Designing a minibinder against a Demequina acetyltransferase

How does a small helical protein grip a surface that mixes exposed backbone, hydrophobic side chains and charges of both signs? Backbone needs hydrogen-bond partners, hydrophobic groups need cover from water, and charges are costly to bury unpaired. All three occur at this site on a RimJ/RimL family protein N-acetyltransferase from Demequina.

Target sequence: MAPTIRRIVPEDWARARDLRLEALADPEARIAFLTTLDDARAEPDEFWRDRAARAASGGEVLQLLAEDGGALVGTVAVLVQGEGSADYFGAIVTERRAALIGVYVVPASRSAGLLAALVDEACAWTRSHGLATLYLDVHADNVRARRAYERLGFALAGHTFESASGHMLQMVRAL

Starting binder, 67 residues: MTKKEKFIKEYYENFKKWYKKKYGLEKIDSEELLKEIFKEFLKNYKESAYYFEFPLDEEFLKALLLS

Here is the predicted structure of the unmutated complex.
């Protein structure tokens, strides 16, 4: 039985919140996020409803959910970043681009090709919105994630940075 | 200072540099004008994807930008 991948709908907000809180509690996953677990727990229901609604339609935010037996087991998101916006570290985006963000797969599902399926669908969506590349940032010390992204066709973009979250590497995939 | 507050402060400083360079306004020194430009720009960012990973509201930005 394989997980079903679909775009989030507004009604998913509570389940998506719970998956996000799980990701923020995971020591390996949380280093990629600006939000802490404590900050996320403090957000009202309206924040989570708005977050799901924004990702559910349109061409600026996509969130994909992987569902297995009624449980959410994975997610990715694509954020279209416009000129003059900031990346996650406060640097200005100087040209419209797409970023793969919010990547999480529950531990029990990590060896099943689920990340590849989520990323392939994210890439298809990104391409359909007129963007030729997909970027992501990964902590330099997260060797497992870096290897996983390399197997998924991402390559180092040649840029590295120090941020509040530590030493980060940018990776890119041609679409 | 929280990660959120640090991010917003850094973004504003980088935005000022970028905006001045992009529009040839390197000599502008009115902090009040630059904050208004940033606030107007963020209306579009607030309505787009920014809140997805890093919730940003106008009251919070006012507090950080007035410091």
């Amino acid at each position: 039985m394989a997980p079903t991948i679909r775009r989030i709908v507004p009604e998913d907000w509570a389940r998506a919140r719970d998956l996000r809180l799980e990701a923020l509690a995971d020591p390996e996953a949380r280093i990629a996020f600006l939000t802490t677990l404590d900050d996320a727990r403090a957000e009202p229901d309206e924040f989570w409803r708005d977050r799901a609604a924004r990702a559910a339609s349109g061409g600026e935010v996509l969130q994909l959910l992987a569902e297995d037996g009624g449980a959410l087991v994975g997610t990715v998101a694509v954020l279209v970043q416009g000129e003059g916006s900031a990346d996650y570290f406060g640097a200005i985006v100087t040209e419209r681009r797409a970023a793969l963000i919010g990547v999480y797969v529950v531990p029990a599902s990590r060896s099943a090709g689920l990340l590849a399926a989520l990323v392939d669908e994210a890439c298809a969506w990104t391409r359909s919105h007129g963007l030729a590349t997909l970027y992501l940032d990964v902590h330099a010390d997260n060797v497992r994630a870096r290897r996983a992204y390399e197997r998924l066709g991402f390559a180092l973009a040649g840029h590295t940075f120090e941020s509040a979250s530590g030493h980060m590497l940018q990776m890119v995939r041609a679409l | 200072m929280t990660k959120k507050e640090k991010f917003i402060k850094e973004y504003y400083e980088n935005f000022k540099k970028w905006y001045k360079k992009k529009y040839g306004l390197e000599k502008i020194d009115s902090e009040e004008l630059l904050k208004e430009i940033f606030k107007e720009f963020l209306k579009n960012y607030k309505e787009s994807a920014y809140y997805f990973e890093f919730p940003l509201d106008e009251e919070f930005l006012k507090a950080l930008l007035l410091s």

The binder meets the target with its first two helices and a following loop. Every mutation is in the binder, and each variant is built from and compared with the best design so far. The interfaces are computer models and the effects on binding are predictions drawn from them, so nothing here is measured.

1. What does N14F do in helix 1? Prediction: The mutation is predicted to be strongly deleterious. Binder N14 hydrogen-bonds to the backbone of target G90 and rests against target I92, whereas the variant cannot be placed reliably on the target. Phenylalanine is bulkier and lacks the amide, so it probably both breaks the bond and crowds this spot. The starting design stays.

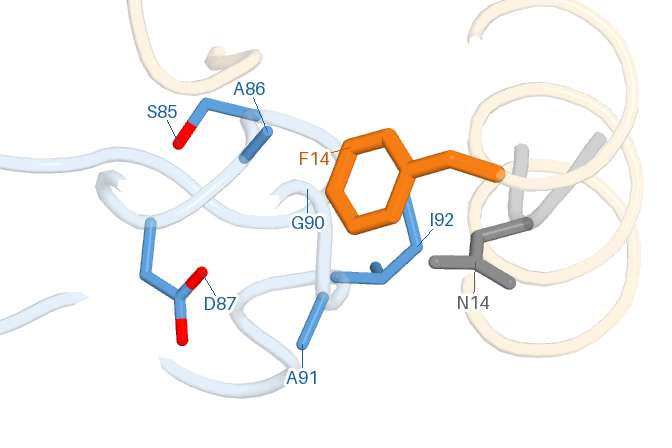
N14F is laid onto the earlier design's pose, with the old side chain gray, the new one orange and target residues, including G90 and I92, blue. Here and below, any dashes link polar atoms that lie close in one sampled model; the text follows the consensus of the predictions, so the two can differ.

2. How does F15L fare, one position along? Prediction: This change is predicted to be neutral. Binder F15 lies against target I92, and leucine keeps that contact while also reaching target G84. The binder shifts, trading some contacts elsewhere for others. A smaller hydrophobic side chain seems adequate here, but with no gain, F15 is retained.

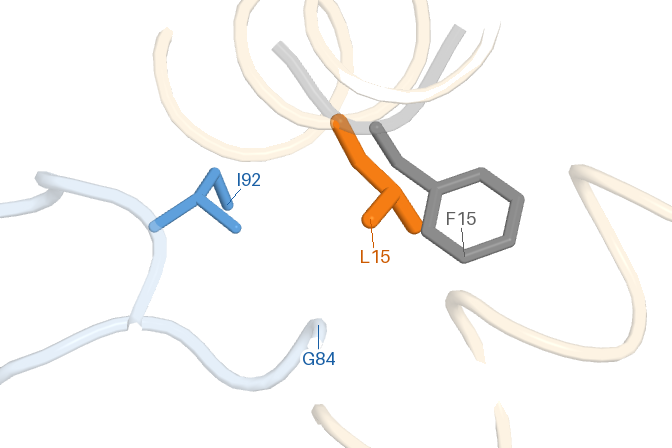
F15L is shown beside target G84 and I92.

3. What happens with F41A and F52L in helix 2, plus F54E in the loop? Prediction: Together they are predicted to be neutral. Binder position 41 lets go of target G84, position 52 leaves target R51, A55, V61 and I101, and position 54 swaps target L34 for a glancing contact with F47. In the shifted pose, binder S48 hydrogen-bonds to the backbone of target A86. Such new contacts may offset the losses, and the starting design stands.

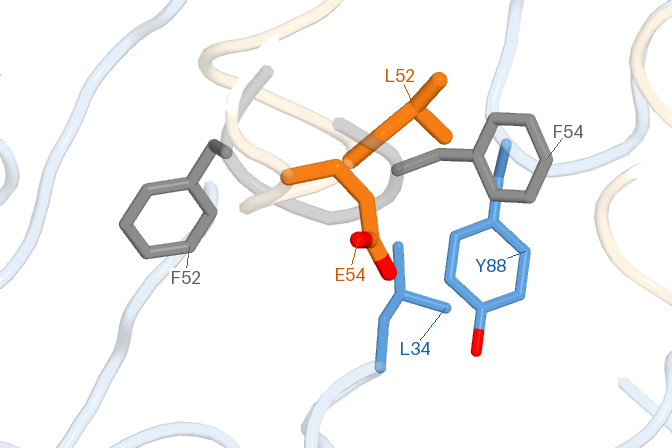
F52L and F54E appear near target L34 and Y88, with the old binder laid onto the new pose.

4. What about E10Y and Y11L in helix 1, with Y50I in helix 2? Prediction: The set is predicted to be strongly deleterious and is dropped. No trustworthy arrangement of the complex emerges. Binder E10 and Y50 have little contact to lose, but Y11 hydrogen-bonds to the backbone of target G84 and covers target S85, A86 and I92. Losing its ring and hydroxyl is a plausible cause, though the three mutations cannot be separated.

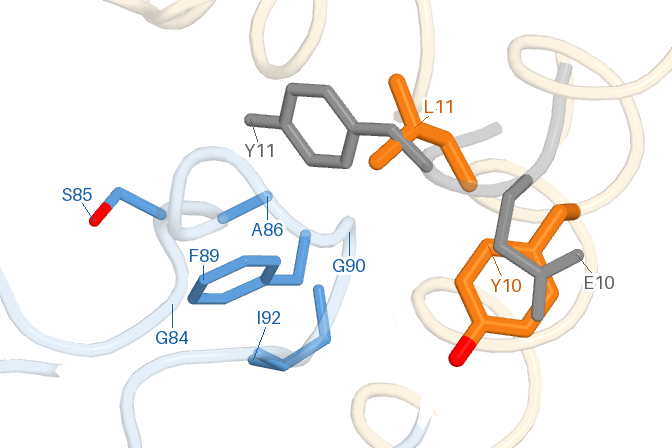
Y11L and E10Y are shown with target G84, S85, A86, F89, G90 and I92.

5. How does F7L affect helix 1's fit? Prediction: Leucine is predicted to be deleterious here. The ring of binder F7 sits among target A86, Y88, F89 and G90, and without it the binder's placement becomes uncertain. Hydrophobicity alone appears insufficient, perhaps because a broad, flat ring fits these aromatic neighbors better than a branched chain does. F7 stays.

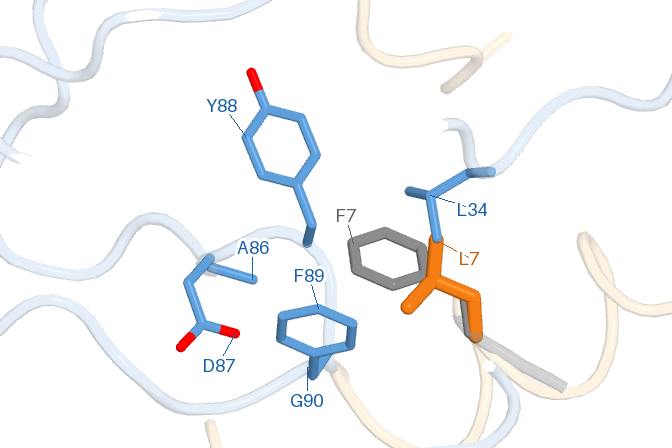
F7L is laid onto the earlier design's pose, near target A86, Y88, F89 and G90.

6. What comes of K46R and F52Y in helix 2, with F54L in the loop? Prediction: The combination is predicted to be beneficial. As the pose shifts, binder position 52 moves from the patch around target V61 and I101 to target L34 and Y88, hydrogen-bonding to target Q81 and the A86 backbone. Binder position 46 loses its backbone bond to target R54, and binder L54 makes only light contact. Tyrosine's added hydroxyl could explain the gain, but it is not tested alone. All three mutations are carried forward.

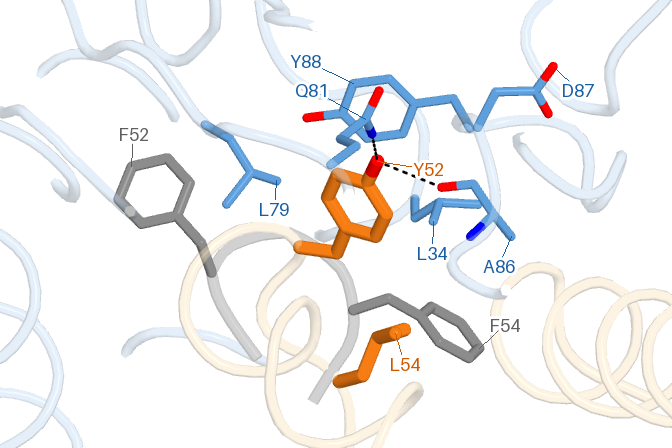
F52Y and F54L appear with target L34, Q81, A86 and Y88, with the old binder laid onto the new pose.

7. What is the effect of N44R in helix 2? Prediction: It is predicted to be beneficial. Binder N44 touches target G84, while arginine extends across both G84 and S85. The longer side chain probably covers more of this stretch, whose small residues leave the backbone accessible. R44 joins the best design so far.

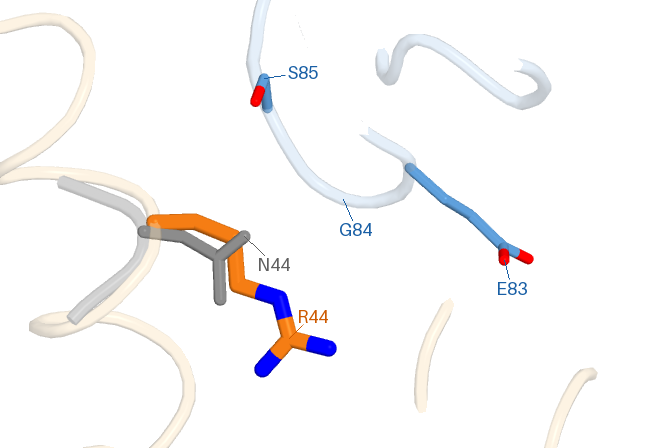
N44R is shown alongside target E83, G84 and S85.

8. How does E10D play out in helix 1? Prediction: The swap is predicted to be neutral. Binder E10 hydrogen-bonds to the backbone of target A164, while the shorter aspartate loses that bond and merely grazes target G90. The bond therefore seems to contribute little, as is common where water can compete. The design keeps E10.

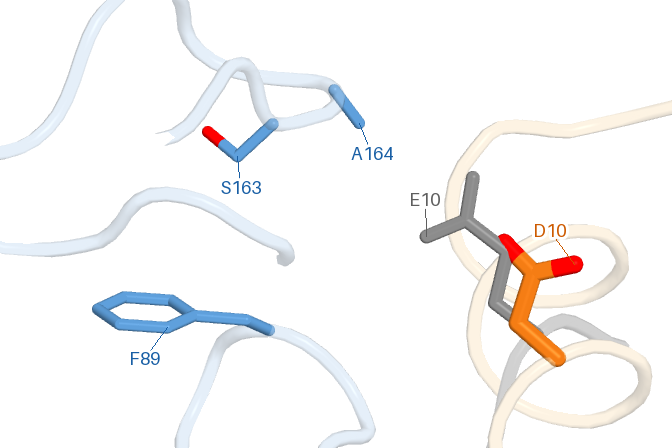
E10D is shown near target F89, S163 and A164.

9. What does R44K do in helix 2? Prediction: Lysine is predicted to be neutral relative to arginine. It keeps the contact with target G84, gives up target S85 and hydrogen-bonds to the backbone of target E83. Either long, positively charged side chain appears to suit the position. R44 remains in place.

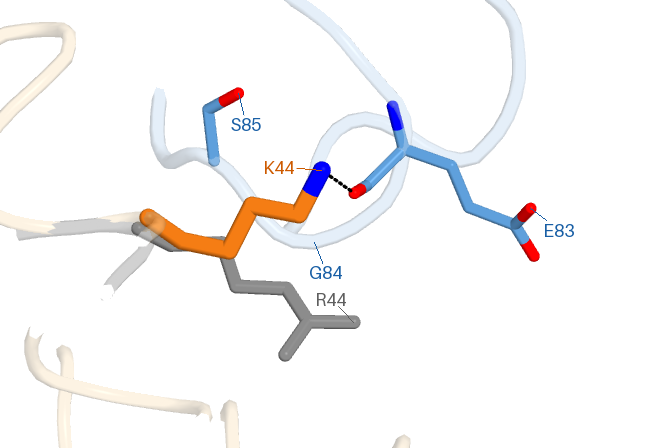
R44K appears beside target E83, G84 and S85.

10. What follows from E10K in helix 1, with R44A and E47V in helix 2? Prediction: This variant is predicted to be deleterious and is set aside. Binder position 10 switches its hydrogen bond from the backbone of target A164 to that of F89, position 44 loses target G84 and S85, and position 47 remains in slight contact. The pose moves, and binder K4 loses its salt bridge to target D39. Shortening residue 44 is a reasonable suspect given variants 7 and 9, but the other mutations may contribute.

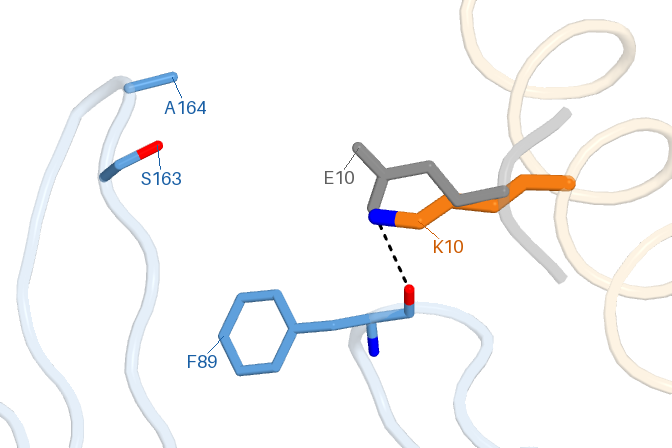
E10K is shown with target F89, S163 and A164.

11. How do K4R and F7T in helix 1 combine with Y52W in helix 2? Prediction: Their joint effect is predicted to be strongly deleterious, so none is kept. Beforehand, binder K4 pairs with target D39, binder F7 nestles against target L34, Y88, F89 and G90, and binder Y52 bonds to target Q81 and A86. The variant has no dependable pose. Threonine removes a ring and tryptophan replaces a hydroxyl with bulk, and either could upset the fit.

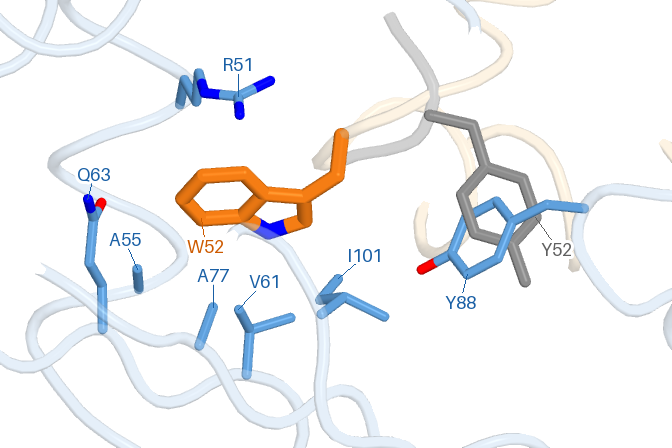
Y52W is shown with target residues including R51, V61, Y88 and I101.

12. What happens with E47S in helix 2? Prediction: This single mutation is predicted to be strongly deleterious. Binder E47 only brushes target R54, L79 and S85, and serine's contacts are similarly faint, so the local contacts do not explain the result. The pose does shift, drawing binder F7 off target L34 and G90 and bringing binder R46 near the like-charged target R54. The effect may be indirect, and E47 stays.

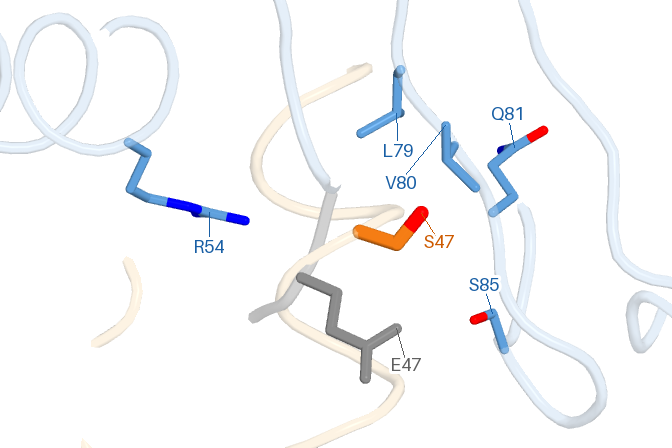
E47S appears among target R54, L79, V80, Q81 and S85.

13. What do Y51P in helix 2 and L56M in the loop do? Prediction: The pair is predicted to be strongly deleterious and is discarded. Binder Y51 lies against target R51, V61 and I101 and hydrogen-bonds to the R51 backbone. In the shifted pose, proline only skims target F47, while position 56 loses its own slight contact there. Proline removes a large side chain and can distort a helix, making it the likelier cause, though this is not isolated.

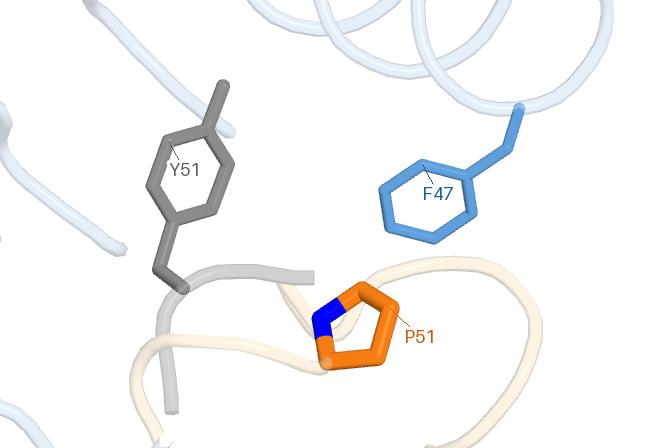
Y51P is shown near target F47, with the old binder laid onto the new pose.

14. How does the binder respond to Y11M and Y52K, one in each contacting helix? Prediction: These mutations are predicted to be strongly deleterious. Binder Y11 bonds to the backbone of target G84, and binder Y52 to target Q81 and the A86 backbone, while both rings cover nearby residues. With both replaced, the complex cannot be modelled with confidence. At least one tyrosine seems to matter, and both are retained.

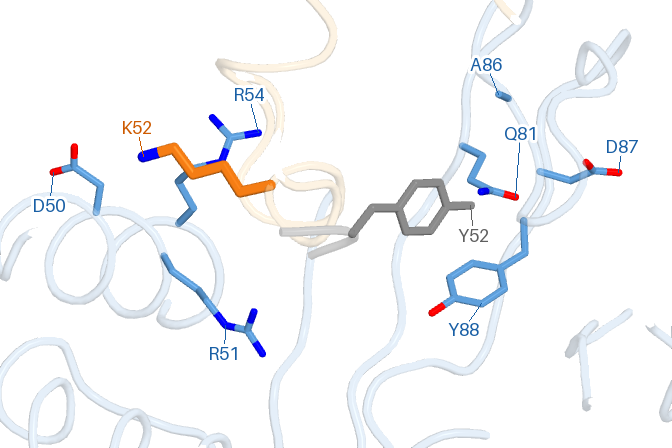
Y52K is laid onto the earlier design's pose, with target residues including Q81, A86, D87 and Y88.

15. What results from E10K in helix 1 with Y51K in helix 2? Prediction: The two together are predicted to be beneficial. Binder K10 leans on target F89 in place of the old bond to target A164. Binder K51 leaves target R51 and V61, keeps I101, reaches L79 and forms a salt bridge with target D137, despite the positive target R97 nearby. Lysine may suit this spot because its hydrocarbon stem covers hydrophobic residues while its tip meets an acid. Neither mutation is tested alone, and both enter the best design so far.

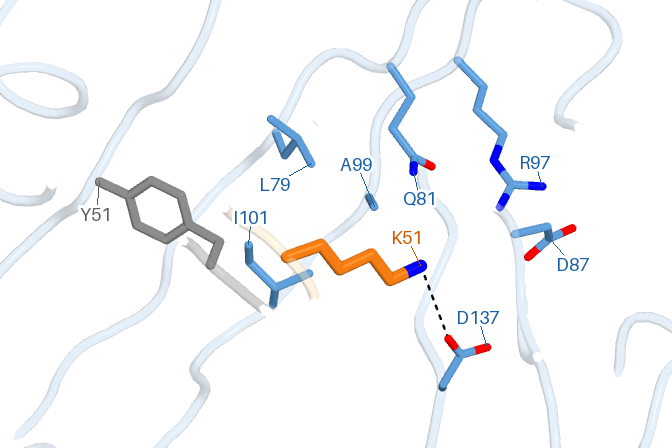
Y51K is shown with target residues including L79, R97, I101 and D137.

16. What does P55N do in the loop? Prediction: Asparagine is predicted to be strongly deleterious. Binder P55 has no lasting contact, whereas N55 hydrogen-bonds to target E43 and touches target F47. However, the pose shifts and binder K4 loses its hold on target L34 and T35. Proline's rigidity may help position the binder, which would show how a local gain can carry a distant cost. P55 stays.

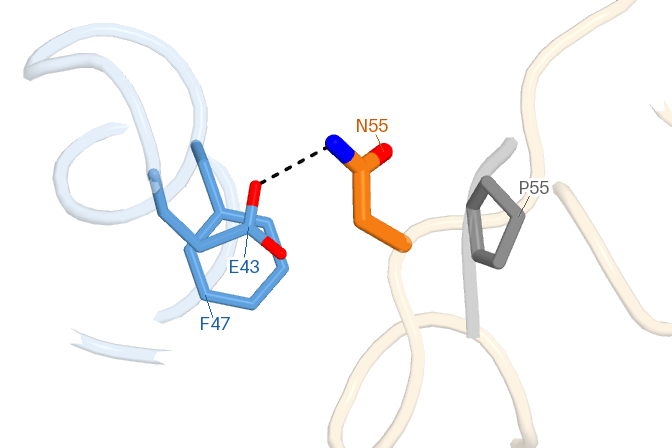
P55N appears next to target E43 and F47.

17. How do F15I in helix 1 and E53Y in the loop fare? Prediction: This variant is predicted to be strongly deleterious and is not adopted. Binder position 15 keeps target I92 but loses G84. Binder E53 forms a salt bridge with target R20 and a hydrogen bond with target T35, and tyrosine gives up both to lie against target R51 and I101. The lost charge pair is the more plausible cause, since leucine is tolerated at position 15, although isoleucine is less favorable in helices and may share responsibility.

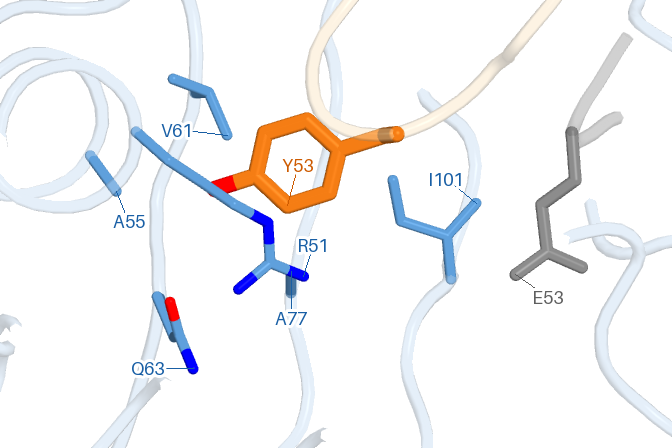
E53Y is shown near target R51, V61 and I101, with the old binder laid onto the new pose.

The best design overall is variant 15, which carries E10K, N44R, K46R, Y51K, F52Y and F54L. Relative to the start, this set is predicted to be strongly beneficial, and its interface is modelled with confidence.

Final sequence: MTKKEKFIKKYYENFKKWYKKKYGLEKIDSEELLKEIFKEFLKRYRESAYKYELPLDEEFLKALLLS

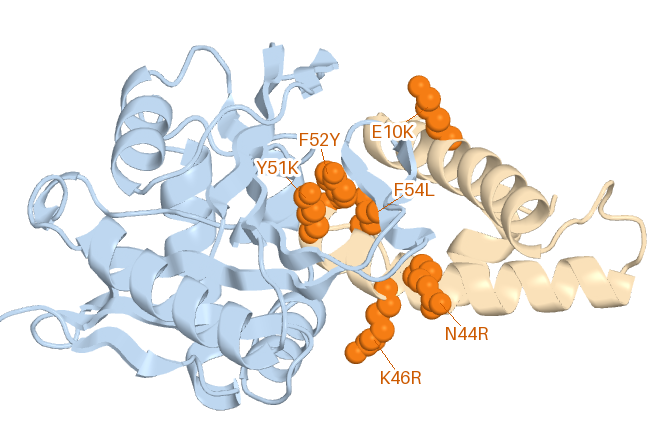
The whole final complex shows the target in pale blue and the binder in pale orange, with side chains that differ from the start as orange spheres.

What does this target want from a binder? Along target residues 83 to 92, the predictions favor aromatic cover combined with hydrogen bonds to backbone. On the binder, that means phenylalanine at 7, asparagine at 14 and, on the evidence of combined mutations, tyrosines at 11 and 52. Position 15 accepts phenylalanine or leucine, and position 44 favors a long, positive arginine or lysine. Binder W18 and K22 also contact this stretch, though neither is varied.

Elsewhere, the predictions favor matched charges, with binder K51 facing target D137 and binder E53 facing target R20, although neither position is changed alone. In the final model, binder Y50 covers target V61 and I101, and binder K4 holds target L34 and T35.

The predictions argue against a bulky ring at binder position 14, a smaller side chain at 7 and probably proline at 51. They also favor keeping binder E47 and P55, whose replacement shifts the whole pose even when they appear to have little contact to lose.